# A nanobody against a TusA family sulfurtransferase

The surface this nanobody covers is made of neighbouring strands, one side of a helix and nearby loops, including a proline-rich stretch near the end of the chain. It belongs to a sulfurtransferase TusA family protein from Actinomycetes. All structures and binding effects here are model predictions, and experiments might show something different.

Target sequence: MPVRPTAEDTPPPAVVVDAGGEPWERVEPLLTRRVEALPRASVLELLATGPGVHTALPGWCAARGHALSAGPRNGAASVFRIAKNTLPAVPSPPEM

Starting nanobody: QVQLVESGGGLVQPGGSLRLSCAASGFAISLHQMYWVRQAPGKGPEWLSHMSFDGKYIKYTDSVKGRFTISRDNAKNTLYLQMNSLKPDDTAVYYCVAIIIRYYARRYWGQGTQVTVSS

Predicted starting complex, target first:
Amino acid sequence: MPVRPTAEDTPPPAVVVDAGGEPWERVEPLLTRRVEALPRASVLELLATGPGVHTALPGWCAARGHALSAGPRNGAASVFRIAKNTLPAVPSPPEM
Amino acid sequence: QVQLVESGGGLVQPGGSLRLSCAASGFAISLHQMYWVRQAPGKGPEWLSHMSFDGKYIKYTDSVKGRFTISRDNAKNTLYLQMNSLKPDDTAVYYCVAIIIRYYARRYWGQGTQVTVSS
């Protein structure tokens, strides 16, 4: 687990995954494993430049009920933020 | 800072159509998941439709599928809901909702726009 070198008040994301240039086929099993291990409603940040990741990720999240946002780019890397089980995958009465 | 403002509601006869707009500010709708939700009098909120950040994954609840269409205009930072074949059961306050994920996932709701379907 990386430790931030500064003592400042910026909270880390729950998990950061740097997938580098790996294609979606290699990224998907890693995401499945890492997201499965997260607490409910936790956020995973994915950094990726590999082919197919941008295209496949929205459908992957939707099928699992995860919310997905794009973040600011980190150099050449696309940044994606995934919130585990934030909304149901199918319509249902809200449990607000 | 984050603000969602719905408009386009009104009174319409059964079988009619309305187009709702949701003007967003303080964030780019092209980066986040956007939703339409309605709440009928005396009932809990009902999630109707959502669109992924890239606009390619769209889902509808069964009660509106085939009649309602979600869309957006990124240049105007505006989300739309085209509502056709309206029924009295569609009478509700309609809300635009954004899920914005930074370090935490936050839900932001607009003020709502009233849709009344009545003879």

Residues are numbered sequentially along each chain, with no antibody numbering scheme. Each variant is made from the running best, initially the starting nanobody, and compared with it.

1. What does a hydroxyl add when Ala105Ser is made in CDR3? The variant ranks about the same and is not kept. Alanine only grazes the target's Val43, Ala83 and Thr86, and serine stays just as marginal beside Val43 and Ala83. The binder's Tyr104 gains a contact with the target's Thr10, to no evident benefit.

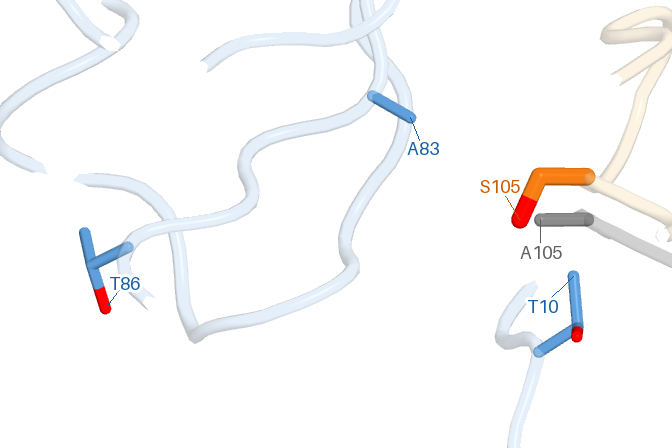
Ala105Ser, with the old side chain in gray, the new one in orange and the target's Thr10, Ala83 and Thr86 in blue. These views use one predicted model apiece and draw its polar contacts as dashes; the discussion ignores those that don't recur across predictions.

2. How does Ser52Ile, a larger and nonpolar side chain in CDR2, fare? Predicted binding is essentially unchanged, so serine stays. Isoleucine rests against Pro58 in the target's helix, which serine hardly reaches. An added hydrophobic contact does not necessarily improve a design.

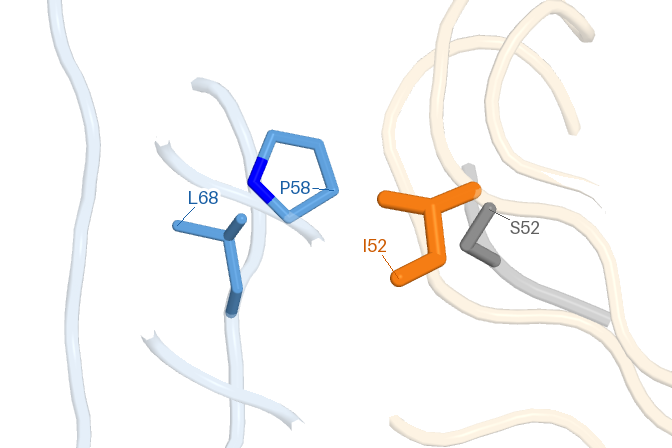
Ser52Ile with the target's Pro58 and Leu68.

3. Does moving a side-chain branch matter, as Ile101Leu does in CDR3? The ranking hardly moves, and the running best stands. Isoleucine lies against the target's Val43, Ala67, Leu68, Ser69, Arg81 and Ala83, with a backbone hydrogen bond to Ser69. Leucine keeps those neighbours and adds Ile82, but the binder shifts, and neither this position nor its His32 still hydrogen-bonds to Ser69. New contacts, such as the binder's Pro45 with the target's Val90, may offset the loss.

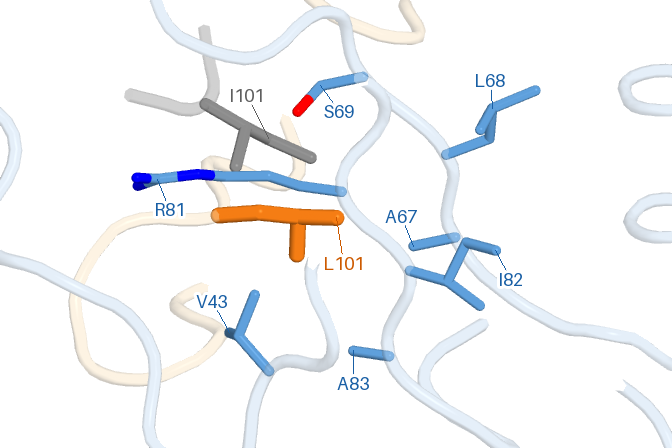
Ile101Leu among the target's Val43, Ala67 to Ser69 and Arg81 to Ala83.

4. And what if the same side chain is shortened, with Ile101Val? This variant ranks better and becomes the running best. Valine touches the same strand residues as isoleucine and retains the backbone hydrogen bond to the target's Ser69, so the contacts alone do not explain the gain. Perhaps valine, branched next to the backbone like isoleucine but smaller, fits the patch more easily.

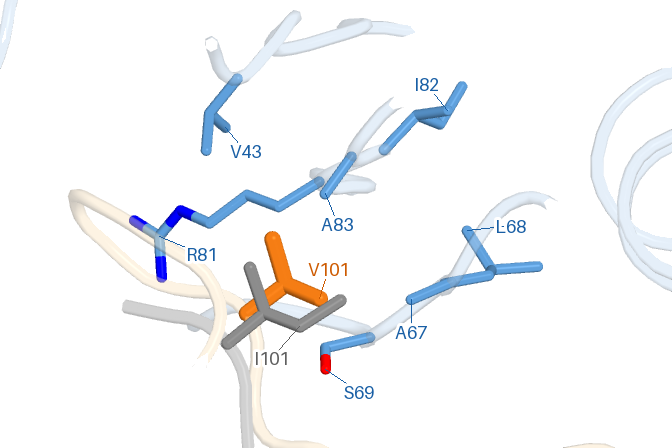
Ile101Val among the target's Val43, Ala67 to Ser69 and Arg81 to Ala83.

5. What follows from reversing a charge in CDR3 with Arg102Asp? Predicted binding stays about level, and arginine is retained. An aspartate near the target's Arg81 might look attractive, but both side chains only skim that residue and Val43, probably too loosely for charge to matter much.

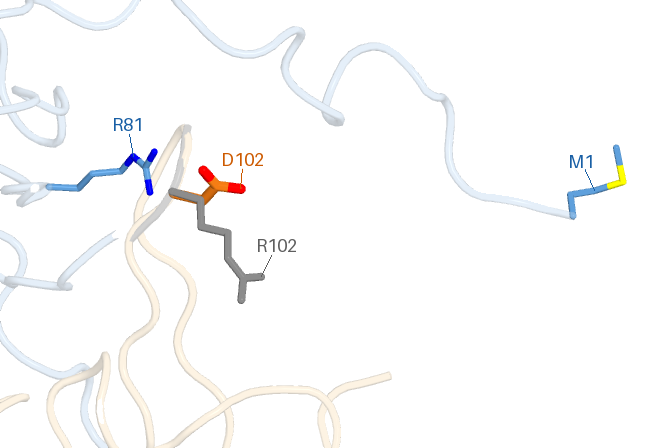
Arg102Asp with the target's Met1 and Arg81.

6. Does CDR3 notice an exchange of isomers, Ile100Leu? The variant ranks alongside the running best and is set aside. Either residue merely brushes the target's Ser69. Elsewhere, the binder's Tyr35 loses its contact with the target's Leu87 at no apparent cost.

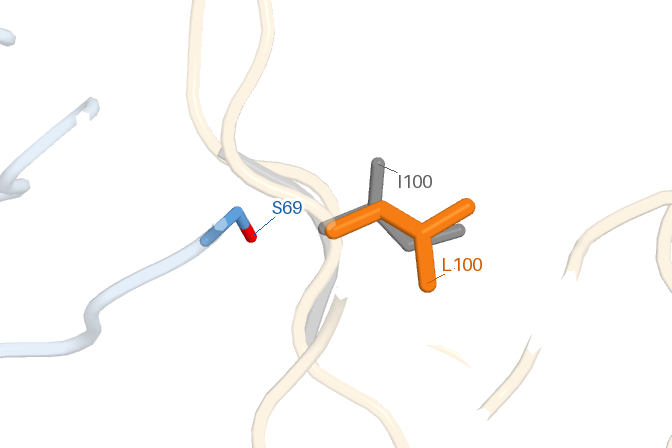
Ile100Leu beside the target's Ser69.

7. What happens when Ile99Phe brings an aromatic ring into CDR3? Predicted binding is weaker, so isoleucine remains. In the running best it leans on the target's Leu87, while phenylalanine reaches Ala67 and Thr86 as well. The wider contact does not account for the decline, though the rigid ring may be awkward to accommodate here.

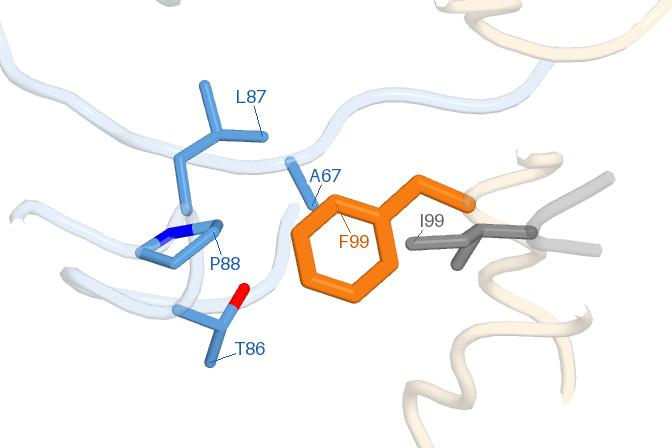
Ile99Phe with the target's Ala67, Thr86, Leu87 and Pro88.

8. How does His32Ser, one polar residue for another in CDR1, turn out? It ranks far worse and is discarded. Histidine both hydrogen-bonds to the target's Ser69 and presses against it, whereas serine scarcely touches it. Serine can form hydrogen bonds too, but it is probably too short to make this one.

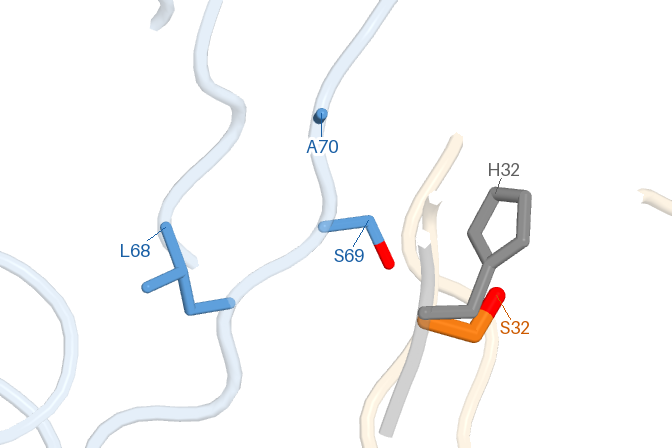
His32Ser with the target's Leu68, Ser69 and Ala70.

9. What comes of removing a positive charge from CDR3 with Arg106Thr? There is no real change in rank, and the mutation is not carried forward. Neither side chain has a lasting contact with the target, which may be why. The binder's Tyr103 also comes away from the target's Pro11 without a clear penalty.

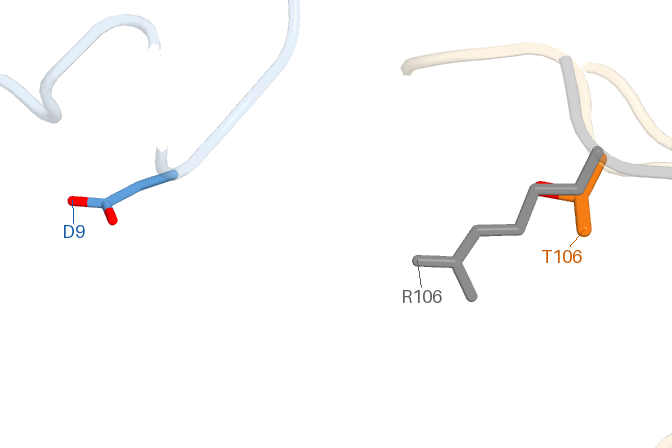
Arg106Thr with the target's Asp9.

10. What is the effect of deleting a hydroxyl in CDR1, through Tyr35Phe? Predicted binding is stronger, making this the running best. Tyrosine sits against the target's Leu87 and phenylalanine touches it only lightly, so closer contact is not the explanation. One possibility is that a plain ring suits this nonpolar neighbour because there is no hydroxyl to pull away from water.

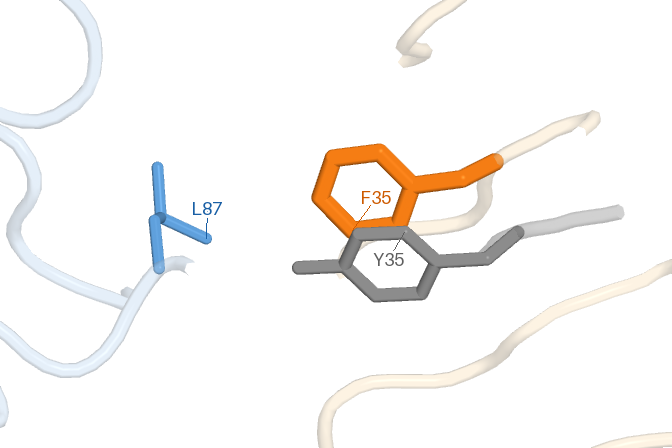
Tyr35Phe beside the target's Leu87.

11. Gln33Glu keeps the shape of a CDR1 side chain but makes it acidic; what is the result? The variant ranks better and takes over as the running best. Glutamine contacts the target's Ala67 and Leu68 and hydrogen-bonds to the Leu68 backbone. Glutamate keeps both interactions with Leu68 and trades Ala67 for Leu87. The binder's Phe35 and His50 also gain contacts with the target's Val90 and Leu87, respectively, and its Lys59 hydrogen-bonds to the Val90 backbone. A carboxylate may accept the bond from Leu68 more strongly than an amide, though closer engagement of the proline-rich loop could also contribute.

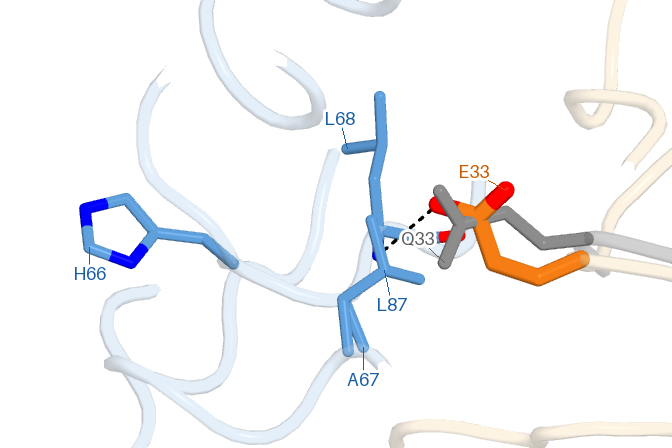
Gln33Glu with the target's His66, Ala67, Leu68 and Leu87.

12. How much changes when Phe53Val replaces a CDR2 ring with a small branched group? The ranking is much the same, and phenylalanine stays. The ring spans the target's His54, Pro58, Leu68, Ala70 and Phe80, of which valine retains only Pro58 and Leu68. Other contacts rearrange: the binder's Asp54 meets Pro58, for example, while its Lys59 loses the bond to Val90. The ring's broad footprint seems to overstate how much the design depends on it.

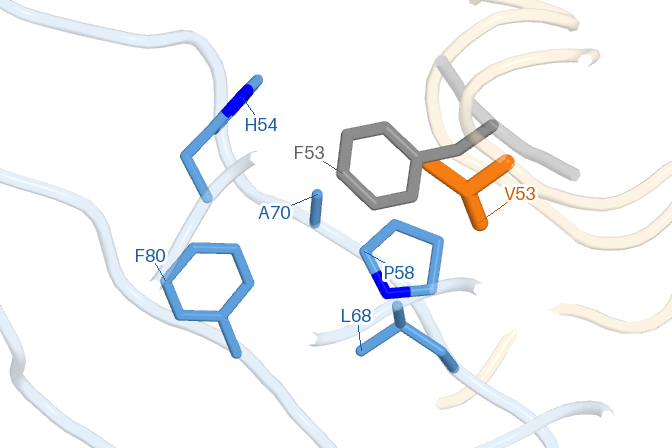
Phe53Val with the target's His54, Pro58, Leu68, Ala70 and Phe80.

13. What about making a CDR1 residue small and polar, with Leu31Ser? Predicted binding holds steady, leaving the running best in place. Serine gives up leucine's packing against the target's Ala70 but keeps the hydrogen bond between the two backbones, an interaction that needs no particular side chain.

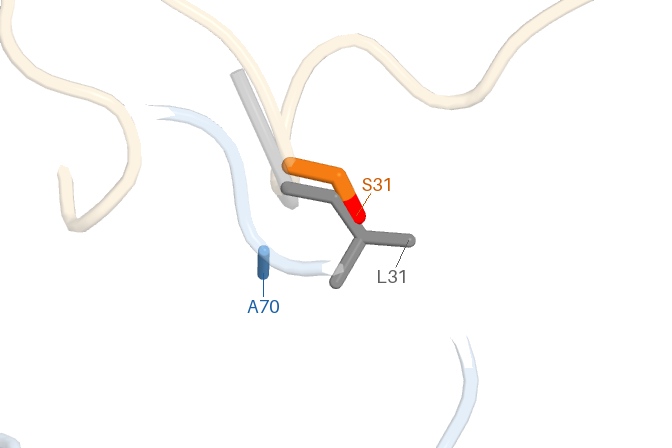
Leu31Ser beside the target's Ala70.

14. Back in CDR2, where does the long, charged side chain of Ser52Arg leave the design? It ranks far worse and is dropped. Serine only just reaches the target's Pro58, while arginine hydrogen-bonds to the backbones of Pro58 and His66 and lies along Pro58, Cys61 and Ala62. The binder's Glu33 gains contact with Ala67, and its Lys59 loses the bond to Val90. Since isoleucine is tolerated here in the starting design, the cost may come from burying a charge or from arginine's length.

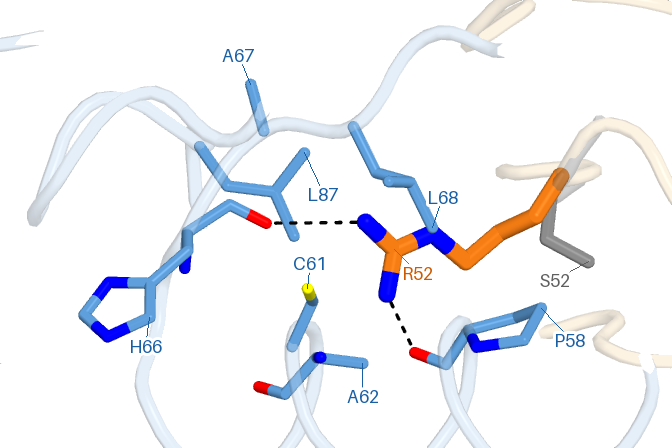
Ser52Arg with target residues including Pro58, Cys61, Ala62 and His66.

15. What does Ile100Leu do in CDR3 of the present running best? Predicted binding is far weaker, and isoleucine is kept. Both side chains still only graze the target's Ser69, but now the binder shifts. Its His32 no longer rests against Ser69, and its Glu33 loses both the Leu68 backbone bond and the Leu87 contact. The same mutation is neutral before Tyr35Phe + Gln33Glu, which suggests that the newer interface relies on Ile100 to hold it in position.

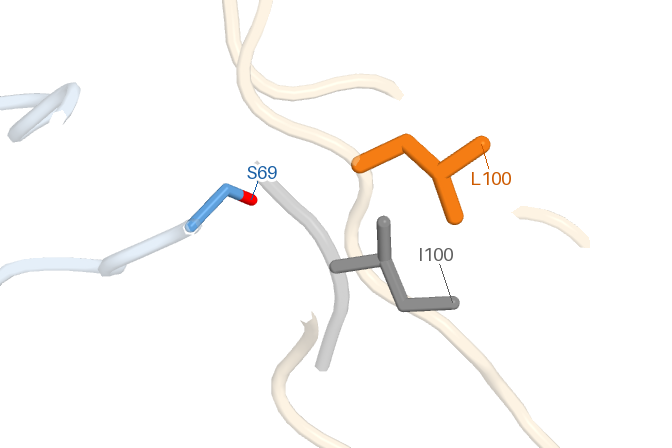
Ile100Leu with the target's Ser69.

16. Does neutralising a CDR2 acid with Asp54Asn make a difference? The variant ranks about level and is not adopted. Aspartate is only marginally in touch with the target's His54 and Pro58, whereas asparagine settles against His54 and hydrogen-bonds to its backbone. Meanwhile the binder's Lys59 loses its hold on the target's Val90, so gain and loss may cancel.

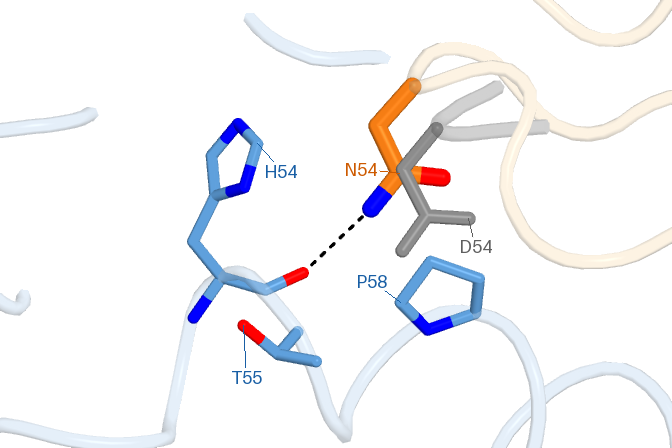
Asp54Asn with the target's His54, Thr55 and Pro58.

17. How does CDR1 respond to the large aromatic side chain of Leu31Tyr? Predicted binding is about the same, and leucine stays. Tyrosine preserves both the packing and the backbone hydrogen bond with the target's Ala70, although the binder's His32 loses its close fit against Ser69. With leucine, serine and tyrosine ranking alike, the backbone appears to do the work here.

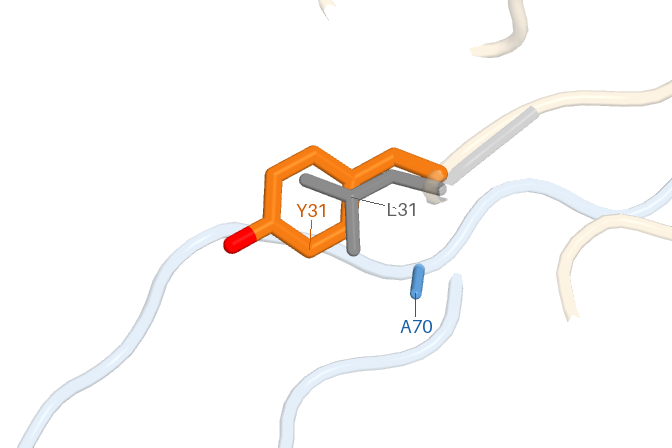
Leu31Tyr beside the target's Ala70.

The best design overall is variant 11, carrying Gln33Glu + Tyr35Phe + Ile101Val. It ranks far better than the starting nanobody, and its interface is predicted with confidence.

Final nanobody: QVQLVESGGGLVQPGGSLRLSCAASGFAISLHEMFWVRQAPGKGPEWLSHMSFDGKYIKYTDSVKGRFTISRDNAKNTLYLQMNSLKPDDTAVYYCVAIIVRYYARRYWGQGTQVTVSS

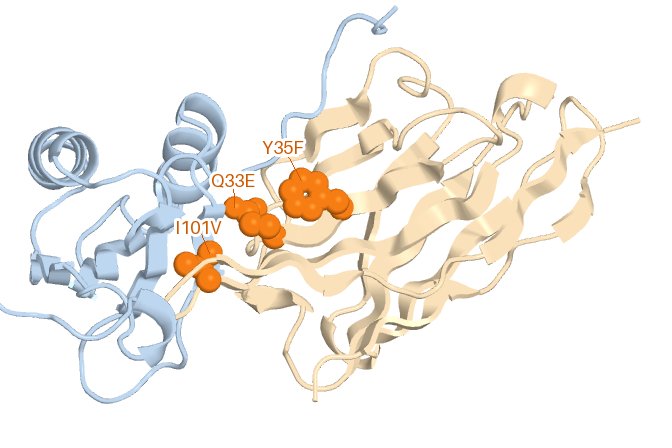
The whole final complex, with the target in pale blue, the binder in pale orange and the side chains of Gln33Glu + Tyr35Phe + Ile101Val as orange spheres.

So what does this target want from a binder? The predictions favor hydrogen bonds along its strand from Leu68 to Ala70, supplied by the binder's Glu33, His32 and the backbones of positions 31 and 101. Around these they favor nonpolar side chains of suitable size: a compact valine at 101 against the strands, and phenylalanine at 35 and isoleucine at 99 against the loop holding the target's Leu87, Pro88 and Val90. The binder's Trp47, His50, Lys59, Thr61 and Asp62 extend the contact along that loop, though no variant tests them directly.

Binder positions 31, 53, 54, 102, 105 and 106 tolerate the substitutions tried, without gaining from them. The predictions argue against shortening His32 to serine, placing arginine at 52 or phenylalanine at 99, and, once Glu33 and Phe35 are present, exchanging Ile100 for leucine.